# Reshaping a minibinder against a glyoxalase-family protein

A tryptophan on one of the target's helices offered a broad, flat ring for nonpolar side chains to gather around. The target was a glyoxalase/fosfomycin resistance/dioxygenase domain-containing protein, and its partner a 67-residue minibinder.

Target sequence: MSKPETVDEKQAAPMAPFHLAVPVHSMKEAKHFYGTILALQEGHGTTQYQIYNMWGHQLVIHDAGPTYRCLDLPVAHDEIPMPHFGVCLSVPEFQWLAKHLTTQRVTFHIKPHVRYEGTHGEQWKMFLKDPSGNNLEFKALRDATKLLAKYDV

Starting design: MARQGSLKMTEKGLRDFLRWANRWLKNSLKSIKKKGGSKKAVKSVIKTYLEFVDFYLEKIAAVRRAQ

Predicted starting complex, target first:
């Protein structure tokens, strides 16, 4: 029995970064939103696309031409905009971002708010749109182990 | 100016964040007291506040190193 236990433990610890590419209607406006308003670190880019460091995940914006607009799909519950993407942040990182966006006078699609404040089920959420109408959700869970939790019946 | 992971931060911005965190603690404790003073709720708010302080200390140190 030669299976090394330490190798399995090391492979289980690191999370692979998520990668997402989204279309935008104007590279100039999108770079202002992602690079200046969200203050994300820029990676490699050309005139046609730009990589951003999104809390350790890779986000790529791609020029899709001036007529591209993201169209929201109705969701039967709570008017949550679809499609959307974002990051689960720590509570301090969420609050820092929310305060930063407020200072930048961002119009939130759904304002920063908390549910179940003061409990282990505490959730912080906010939604905003980029200049092309792409939807971003930022959230924070008090207990990060709840990322995949199932509700009770 | 200073780069801190994926989000740029300034020393002034971090001081404003800590000032906000102090007000948030005070207001949260007042709200819990009005609602019956749950021990569990108080402990959770204090734990969150300490996370805000730890975040501030980490980020302010990193901002100063980048100068």
């Amino acid at each position: 029995m030669s299976k090394p236990e330490t190798v399995d433990e090391k492979q289980a610890a690191p999370m692979a970064p998520f990668h997402l590419a989204v279309p935008v209607h104007s590279m100039k406006e999108a770079k202002h939103f992602y690079g200046t308003i969200l203050a994300l670190q820029e990676g490699h880019g050309t005139t046609q696309y730009q990589i951003y460091n999104m809390w350790g995940h890779q986000l790529v914006i791609h020029d899709a031409g001036p007529t591209y607009r993201c169209l929201d799909l109705p969701v039967a519950h709570d008017e949550i905009p679809m499609p959307h993407f974002g990051v689960c942040l720590s509570v301090p990182e969420f609050q820092w971002l929310a305060k930063h966006l407020t200072t930048q006078r961002v119009t939130f699609h759904i304002k920063p708010h908390v549910r179940y404040e003061g409990t282990h089920g505490e959730q912080w959420k906010m939604f905003l749109k980029d200049p092309s109408g792409n939807n971003l959700e930022f959230k924070a869970l008090r207990d990060a182990t709840k990322l995949l939790a199932k509700y009770d019946v | 100016m200073a780069r801190q992971g994926s989000l740029k931060m300034t020393e002034k911005g971090l001081r404003d964040f800590l000032r906000w965190a102090n007000r948030w603690l005070k207001n949260s404790l007042k709200s819990i007291k009005k609602k019956g003073g749950s021990k569990k709720a108080v402990k959770s708010v204090i734990k969150t506040y300490l996370e805000f302080v730890d975040f501030y200390l980490e980020k302010i140190a990193a901002v100063r190193r980048a100068q």

All structures and binding outcomes here were computed from modelled interfaces, not measured.

That tryptophan, the target's W96, initially met binder residues M9, L14, F17 and F55. Each step tested swaps in the binder against the best design so far, called the reference.

## Step 1: K8I and F55Y

Loop residue K8 grazed the target's W96, while F55 in helix 2 rested on target P92, E93 and W96. The pair was a predicted loss for binding and was dropped. No reliable pose emerged to explain why.

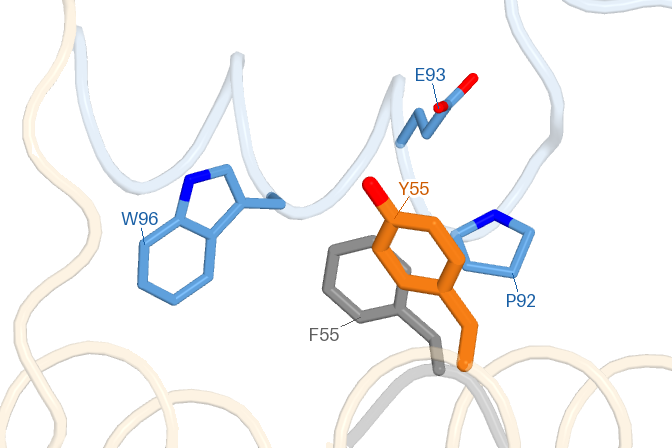
F55Y overlaid on the earlier pose, with the old side chain gray, the new one orange and target P92, E93 and W96 blue. Only one of the repeated predictions is pictured each time, with dashes for its possible hydrogen bonds; only those that persist from model to model count as bonds in the text.

## Step 2: L7M and E51R

Loop residue L7 brushed target A39 and W96; E51 in helix 2 touched target P92 and formed a salt bridge with R142. The computed call was a loss, so the reference stood. The pose was uncertain, but arginine facing arginine plausibly turned attraction into repulsion.

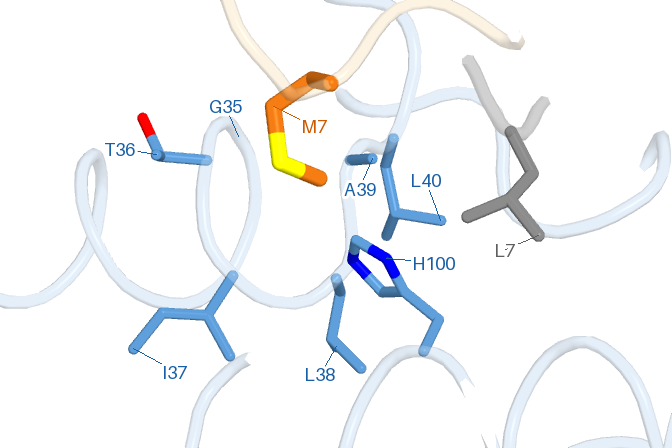
L7M overlaid on the earlier pose, near target A39 and H100.

## Step 3: G5S, A41K and F52M

Neither G5 in the loop nor A41 in helix 2 had a steady partner; F52 in helix 2 lay against target V91, P92 and Q95. With these swaps, predicted engagement was greatly enhanced, and all were kept.

The binder shifted. M52 retained Q95, K41 reached target E117, and S5 skimmed target N53, W55 and E93. The target's K99 gained F17 and a hydrogen bond from the G13 backbone, while binder S44 hydrogen-bonded to target E122. Flexible methionine may have eased the move, and lysine suits an acidic neighbour, but neither was tested alone.

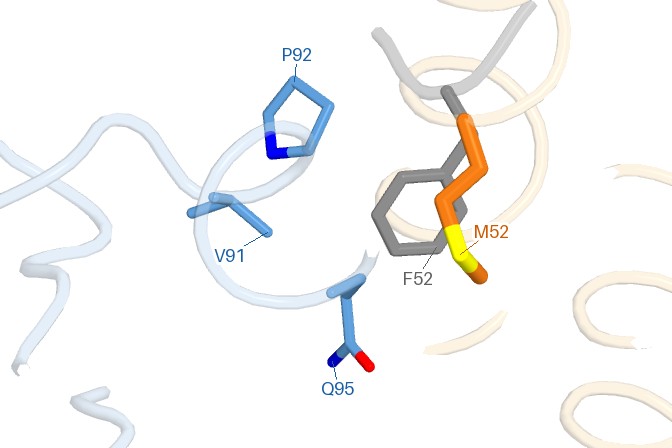
F52M beside target V91, P92 and Q95.

## Step 4: G13S and I32V

In helix 1, G13 made its backbone hydrogen bond to target K99, and I32 grazed target E117. This variant was predicted to bind more tightly and became the reference. S13 only brushed target W96 and K99, and V32 still grazed E117, so the contacts did not explain the gain.

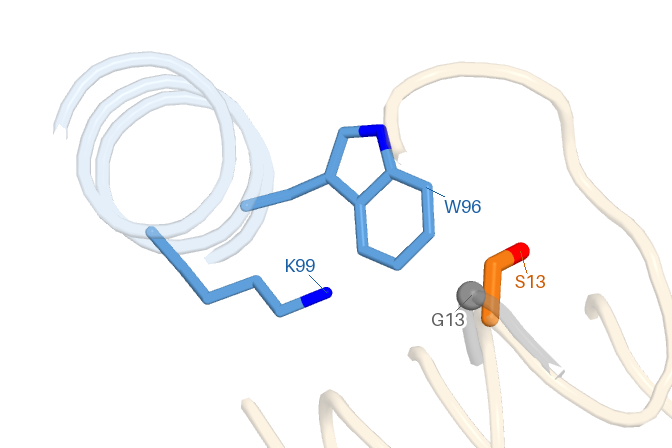
G13S beside target W96 and K99.

## Step 5: Q4E, E51R and M52F

Loop residue Q4 had no lasting contact, E51 met target P92 and R142, and M52 leaned on target Q95. With the swaps applied, modelled binding weakened sharply, and none was kept. No dependable pose resulted. Charge reversal beside R142 was again a suspect, as was the returning phenylalanine.

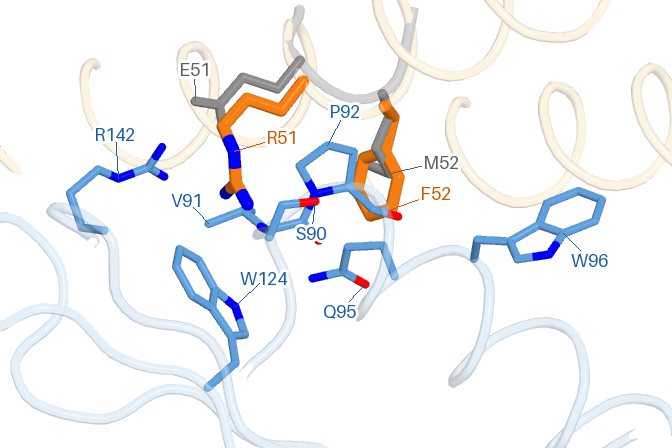
E51R and M52F overlaid on the earlier pose, near target P92, Q95 and R142.

## Step 6: S13G and T48L

S13 lightly touched target W96 and K99; T48 in helix 2 sat against target W124 and hydrogen-bonded to R142. The swaps were predicted to leave a far poorer binder and were discarded.

L48 kept both neighbours but lacked the hydroxyl for that bond, and G13 grazed only W96. The binder moved, gaining contacts at target A39 and E93 but losing those at K99, E117 and G118. The missing hydroxyl may have mattered, though reverting S13 could have contributed.

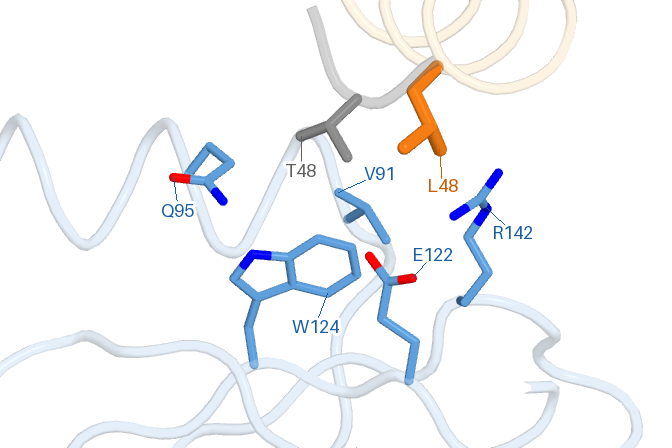
T48L near target E122, W124 and R142.

## Step 7: W20Y, K41Q and M52L

W20 in helix 1 covered target Q95 and K99, K41 met target E117, and M52 touched Q95. The trio was a large predicted loss and was set aside. Without a trustworthy pose, the smaller ring, lost charge and branched leucine all remained possible causes.

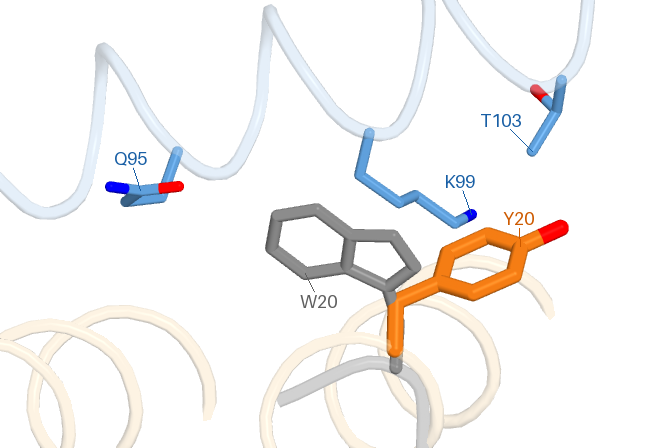
W20Y overlaid on the earlier pose, near target Q95, K99 and T103.

## Step 8: L7W and W20Y

L7 now nestled against target W96, L97 and H100, with W20 on target Q95 and K99. The computed call was a large loss, leaving the reference in place. The variant could not be placed reliably; tryptophan may have been too bulky for the leucine's niche.

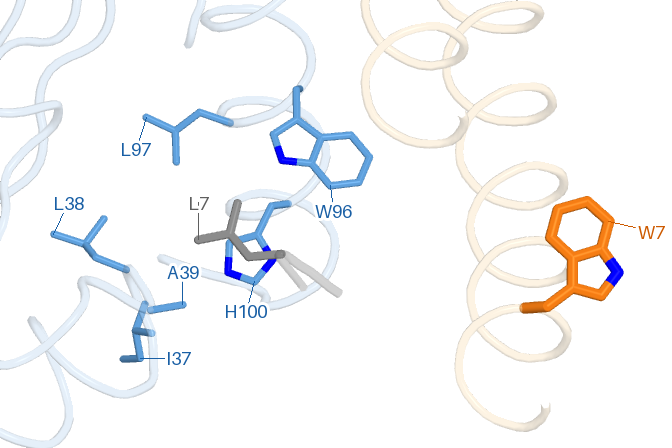
L7W overlaid on the earlier pose, near target W96, L97 and H100.

## Step 9: K40A and K47R

In helix 2, K40 rested on target G118, and K47 lay against target R142 despite their shared charge. Predicted engagement was enhanced, and both swaps were carried forward. A40 and R47 kept the same contacts, like charges included, leaving the gain unexplained. Both new residues favour helices, which might have helped.

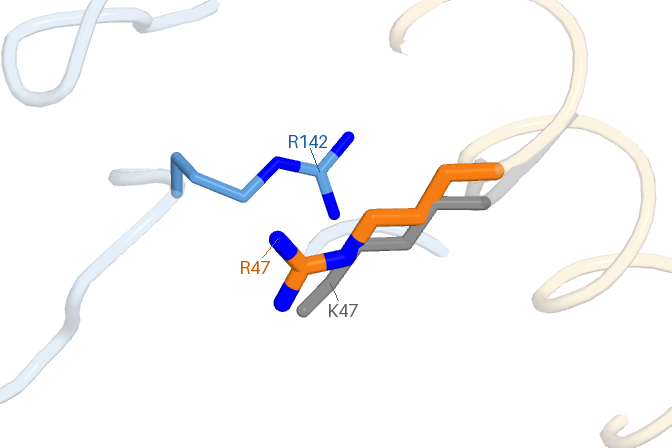
K47R beside target R142.

## Step 10: S13E and W20Y

S13 skimmed target W96 and K99, while W20 spanned target Q95, A98 and K99. The variant was predicted to bind more loosely and was dropped. E13 settled on W96, and binder F55 reached target E93. Y20 hydrogen-bonded to Q95 and kept K99 but lost A98. Reduced ring coverage or a charge against W96 could have been responsible.

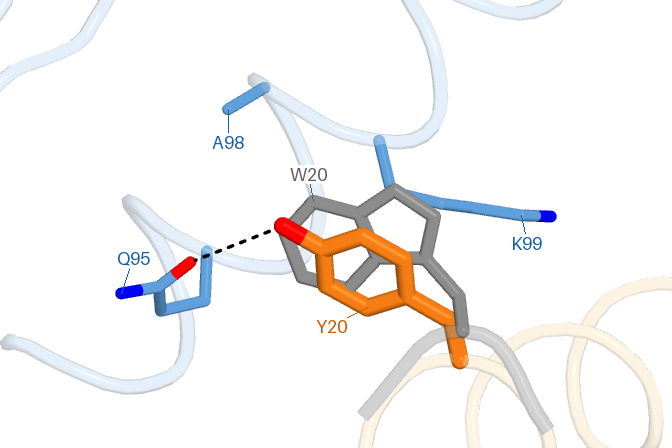
W20Y beside target Q95, A98 and K99.

## Step 11: L7Q and L14I

L7 lay against target A39 and H100, and L14 in helix 1 against target W96. Modelled binding weakened greatly, so neither swap stayed. In a shifted pose, Q7 hydrogen-bonded to the target's L38 backbone and met its W55, while I14 had no steady partner. The new polar bond apparently could not replace the lost nonpolar packing.

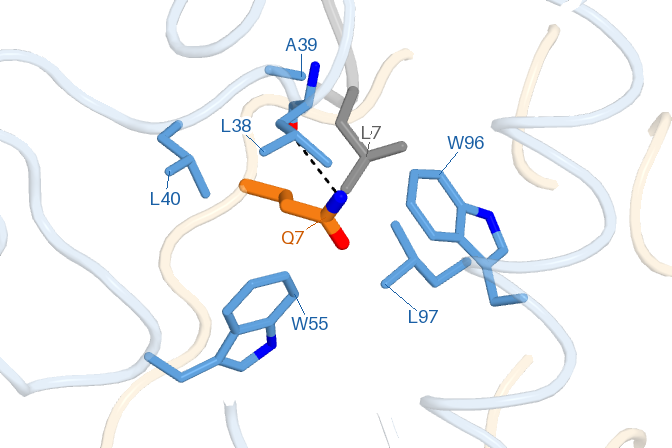
L7Q near target L38, W55 and W96, with the old binder overlaid on the new pose.

## Step 12: S6T and N27D

Loop residue S6 grazed target T36, A39 and H100; N27 in helix 1 had no stable contact. The swaps were predicted to leave binding about unchanged and were not adopted. T6 and the L7 backbone hydrogen-bonded to H100, while D27 stayed unengaged. Such bonds may merely have replaced bonds to water.

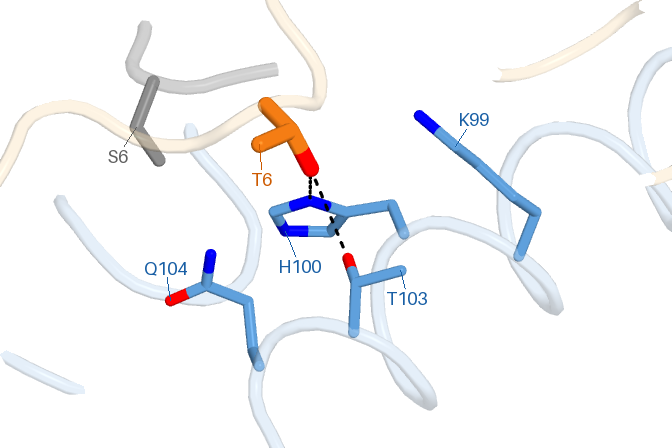
S6T near target K99 and H100, with the old binder overlaid on the new pose.

## Step 13: S5P and F55I

S5 brushed target A39, and F55 bridged target P92 and W96. The pair was a large predicted loss and was discarded. The pose shifted, with P5 still brushing A39 and I55 holding only P92. Losing aromatic contact with W96 was a plausible cause, though proline also constrains a loop.

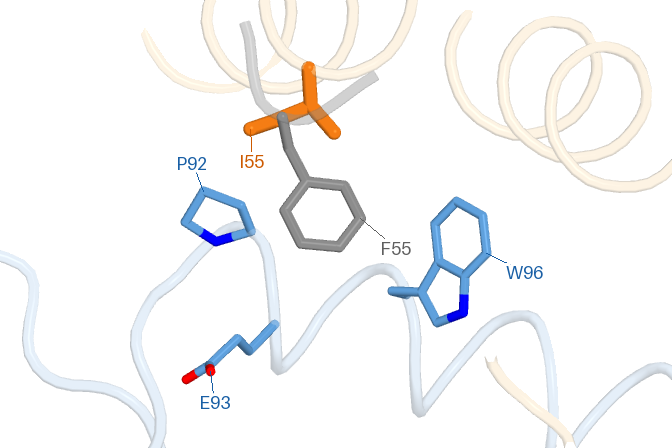
F55I beside target P92, E93 and W96.

## Step 14: A40L and S44N

In helix 2, A40 touched target G118 and S44 hydrogen-bonded to target E122. The computed call was a large loss, and the reference stood. Both contacts survived, offering no explanation, although larger side chains may have fitted poorly beside this target loop.

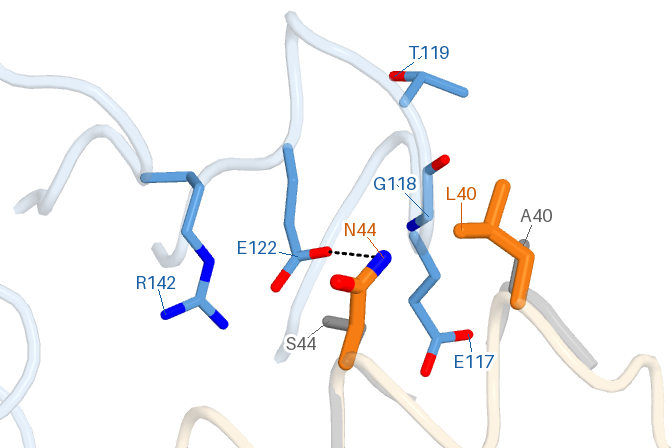
S44N and A40L near target G118 and E122.

## Step 15: W20Y and S31R

W20 covered target Q95, A98 and K99; S31, also in helix 1, had no steady partner. Predicted engagement was roughly preserved, and the reference stayed. Y20 again traded A98 for a hydrogen bond to Q95, binder W24 reached Q95, and R31 formed a salt bridge with target E117. Either tyrosine cost little or the new contacts offset it.

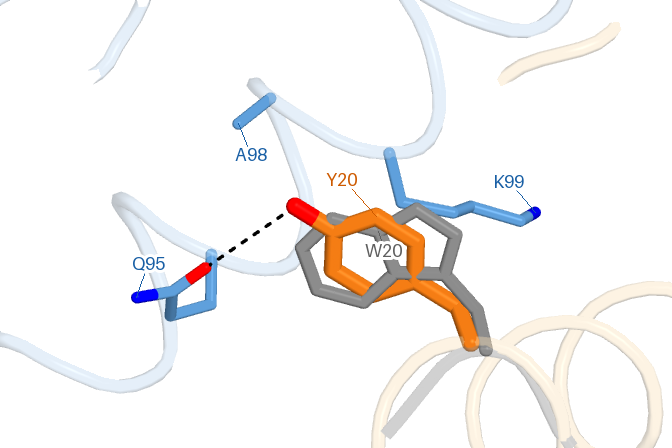
W20Y with target Q95, A98 and K99.

## Step 16: K12A, S13E and W20Y

In helix 1, K12 had no lasting contact, S13 grazed target W96 and K99, and W20 spanned target Q95, A98 and K99. The variant was predicted to bind more loosely and was dropped.

A12 remained unengaged, E13 only grazed the serine's partners, and Y20 and F55 behaved as in step 10. Both losses paired S13E with W20Y, casting suspicion on the glutamate without isolating it.

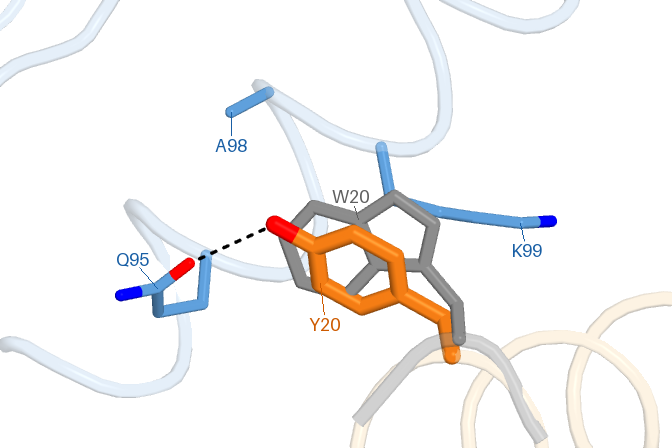
W20Y near target Q95, A98 and K99.

## Step 17: L14A and F17I

In helix 1, L14 pressed on target W96, and F17 on target Q95, W96 and K99. Modelled binding weakened sharply, and the swaps were rejected.

A14 lost steady contact, and I17 kept only W96. The binder shifted, pulling M9 and F55 off that ring while gaining contacts at target P92, E93 and R142. Shrinking both side chains probably dismantled the nonpolar cluster.

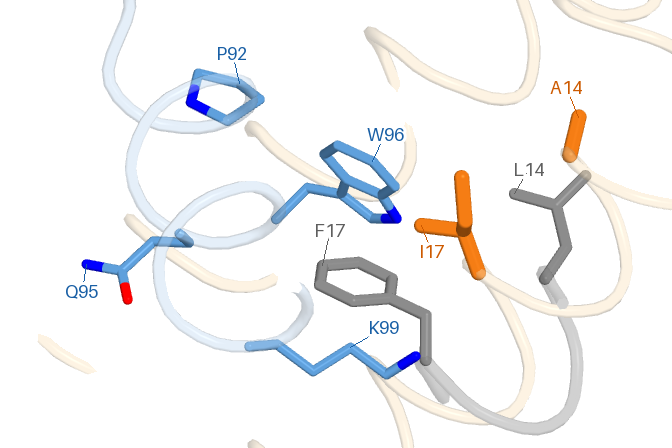
F17I and L14A near target Q95, W96 and K99.

## What this target wants

The best design arose in step 9, carrying G5S, G13S, I32V, K40A, A41K, K47R and F52M. It was predicted to bind far better than the start, with a confidently modelled interface.

Final design: MARQSSLKMTEKSLRDFLRWANRWLKNSLKSVKKKGGSKAKVKSVIRTYLEMVDFYLEKIAAVRRAQ

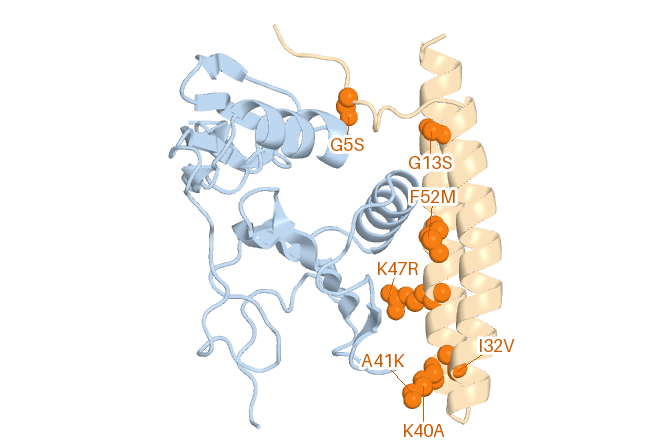
The final complex, with the target pale blue, the binder pale orange and side chains that differ from the start as orange spheres.

The predictions favoured substantial nonpolar side chains around the target's W96, supplied by binder M9, L14, F17 and F55, with L7 against target A39 and H100. Beside target Q95, they favoured flexible M52 and an aromatic residue at binder position 20, where tryptophan stayed and tyrosine broke even only alongside S31R.

Along helix 2, the favoured design placed small A40 against target G118, K41 against target E117, and the S44 hydroxyl at target E122. The target's R142 received the hydroxyl of T48 and the negative charge of E51, yet tolerated binder R47.

The predictions argued against reversing the charge at binder position 51, trimming the cluster around W96, enlarging positions 40 and 44 together, removing the hydroxyl at 48, or making position 7 bulky or polar. Because swaps always came in groups, each preference remained an inference.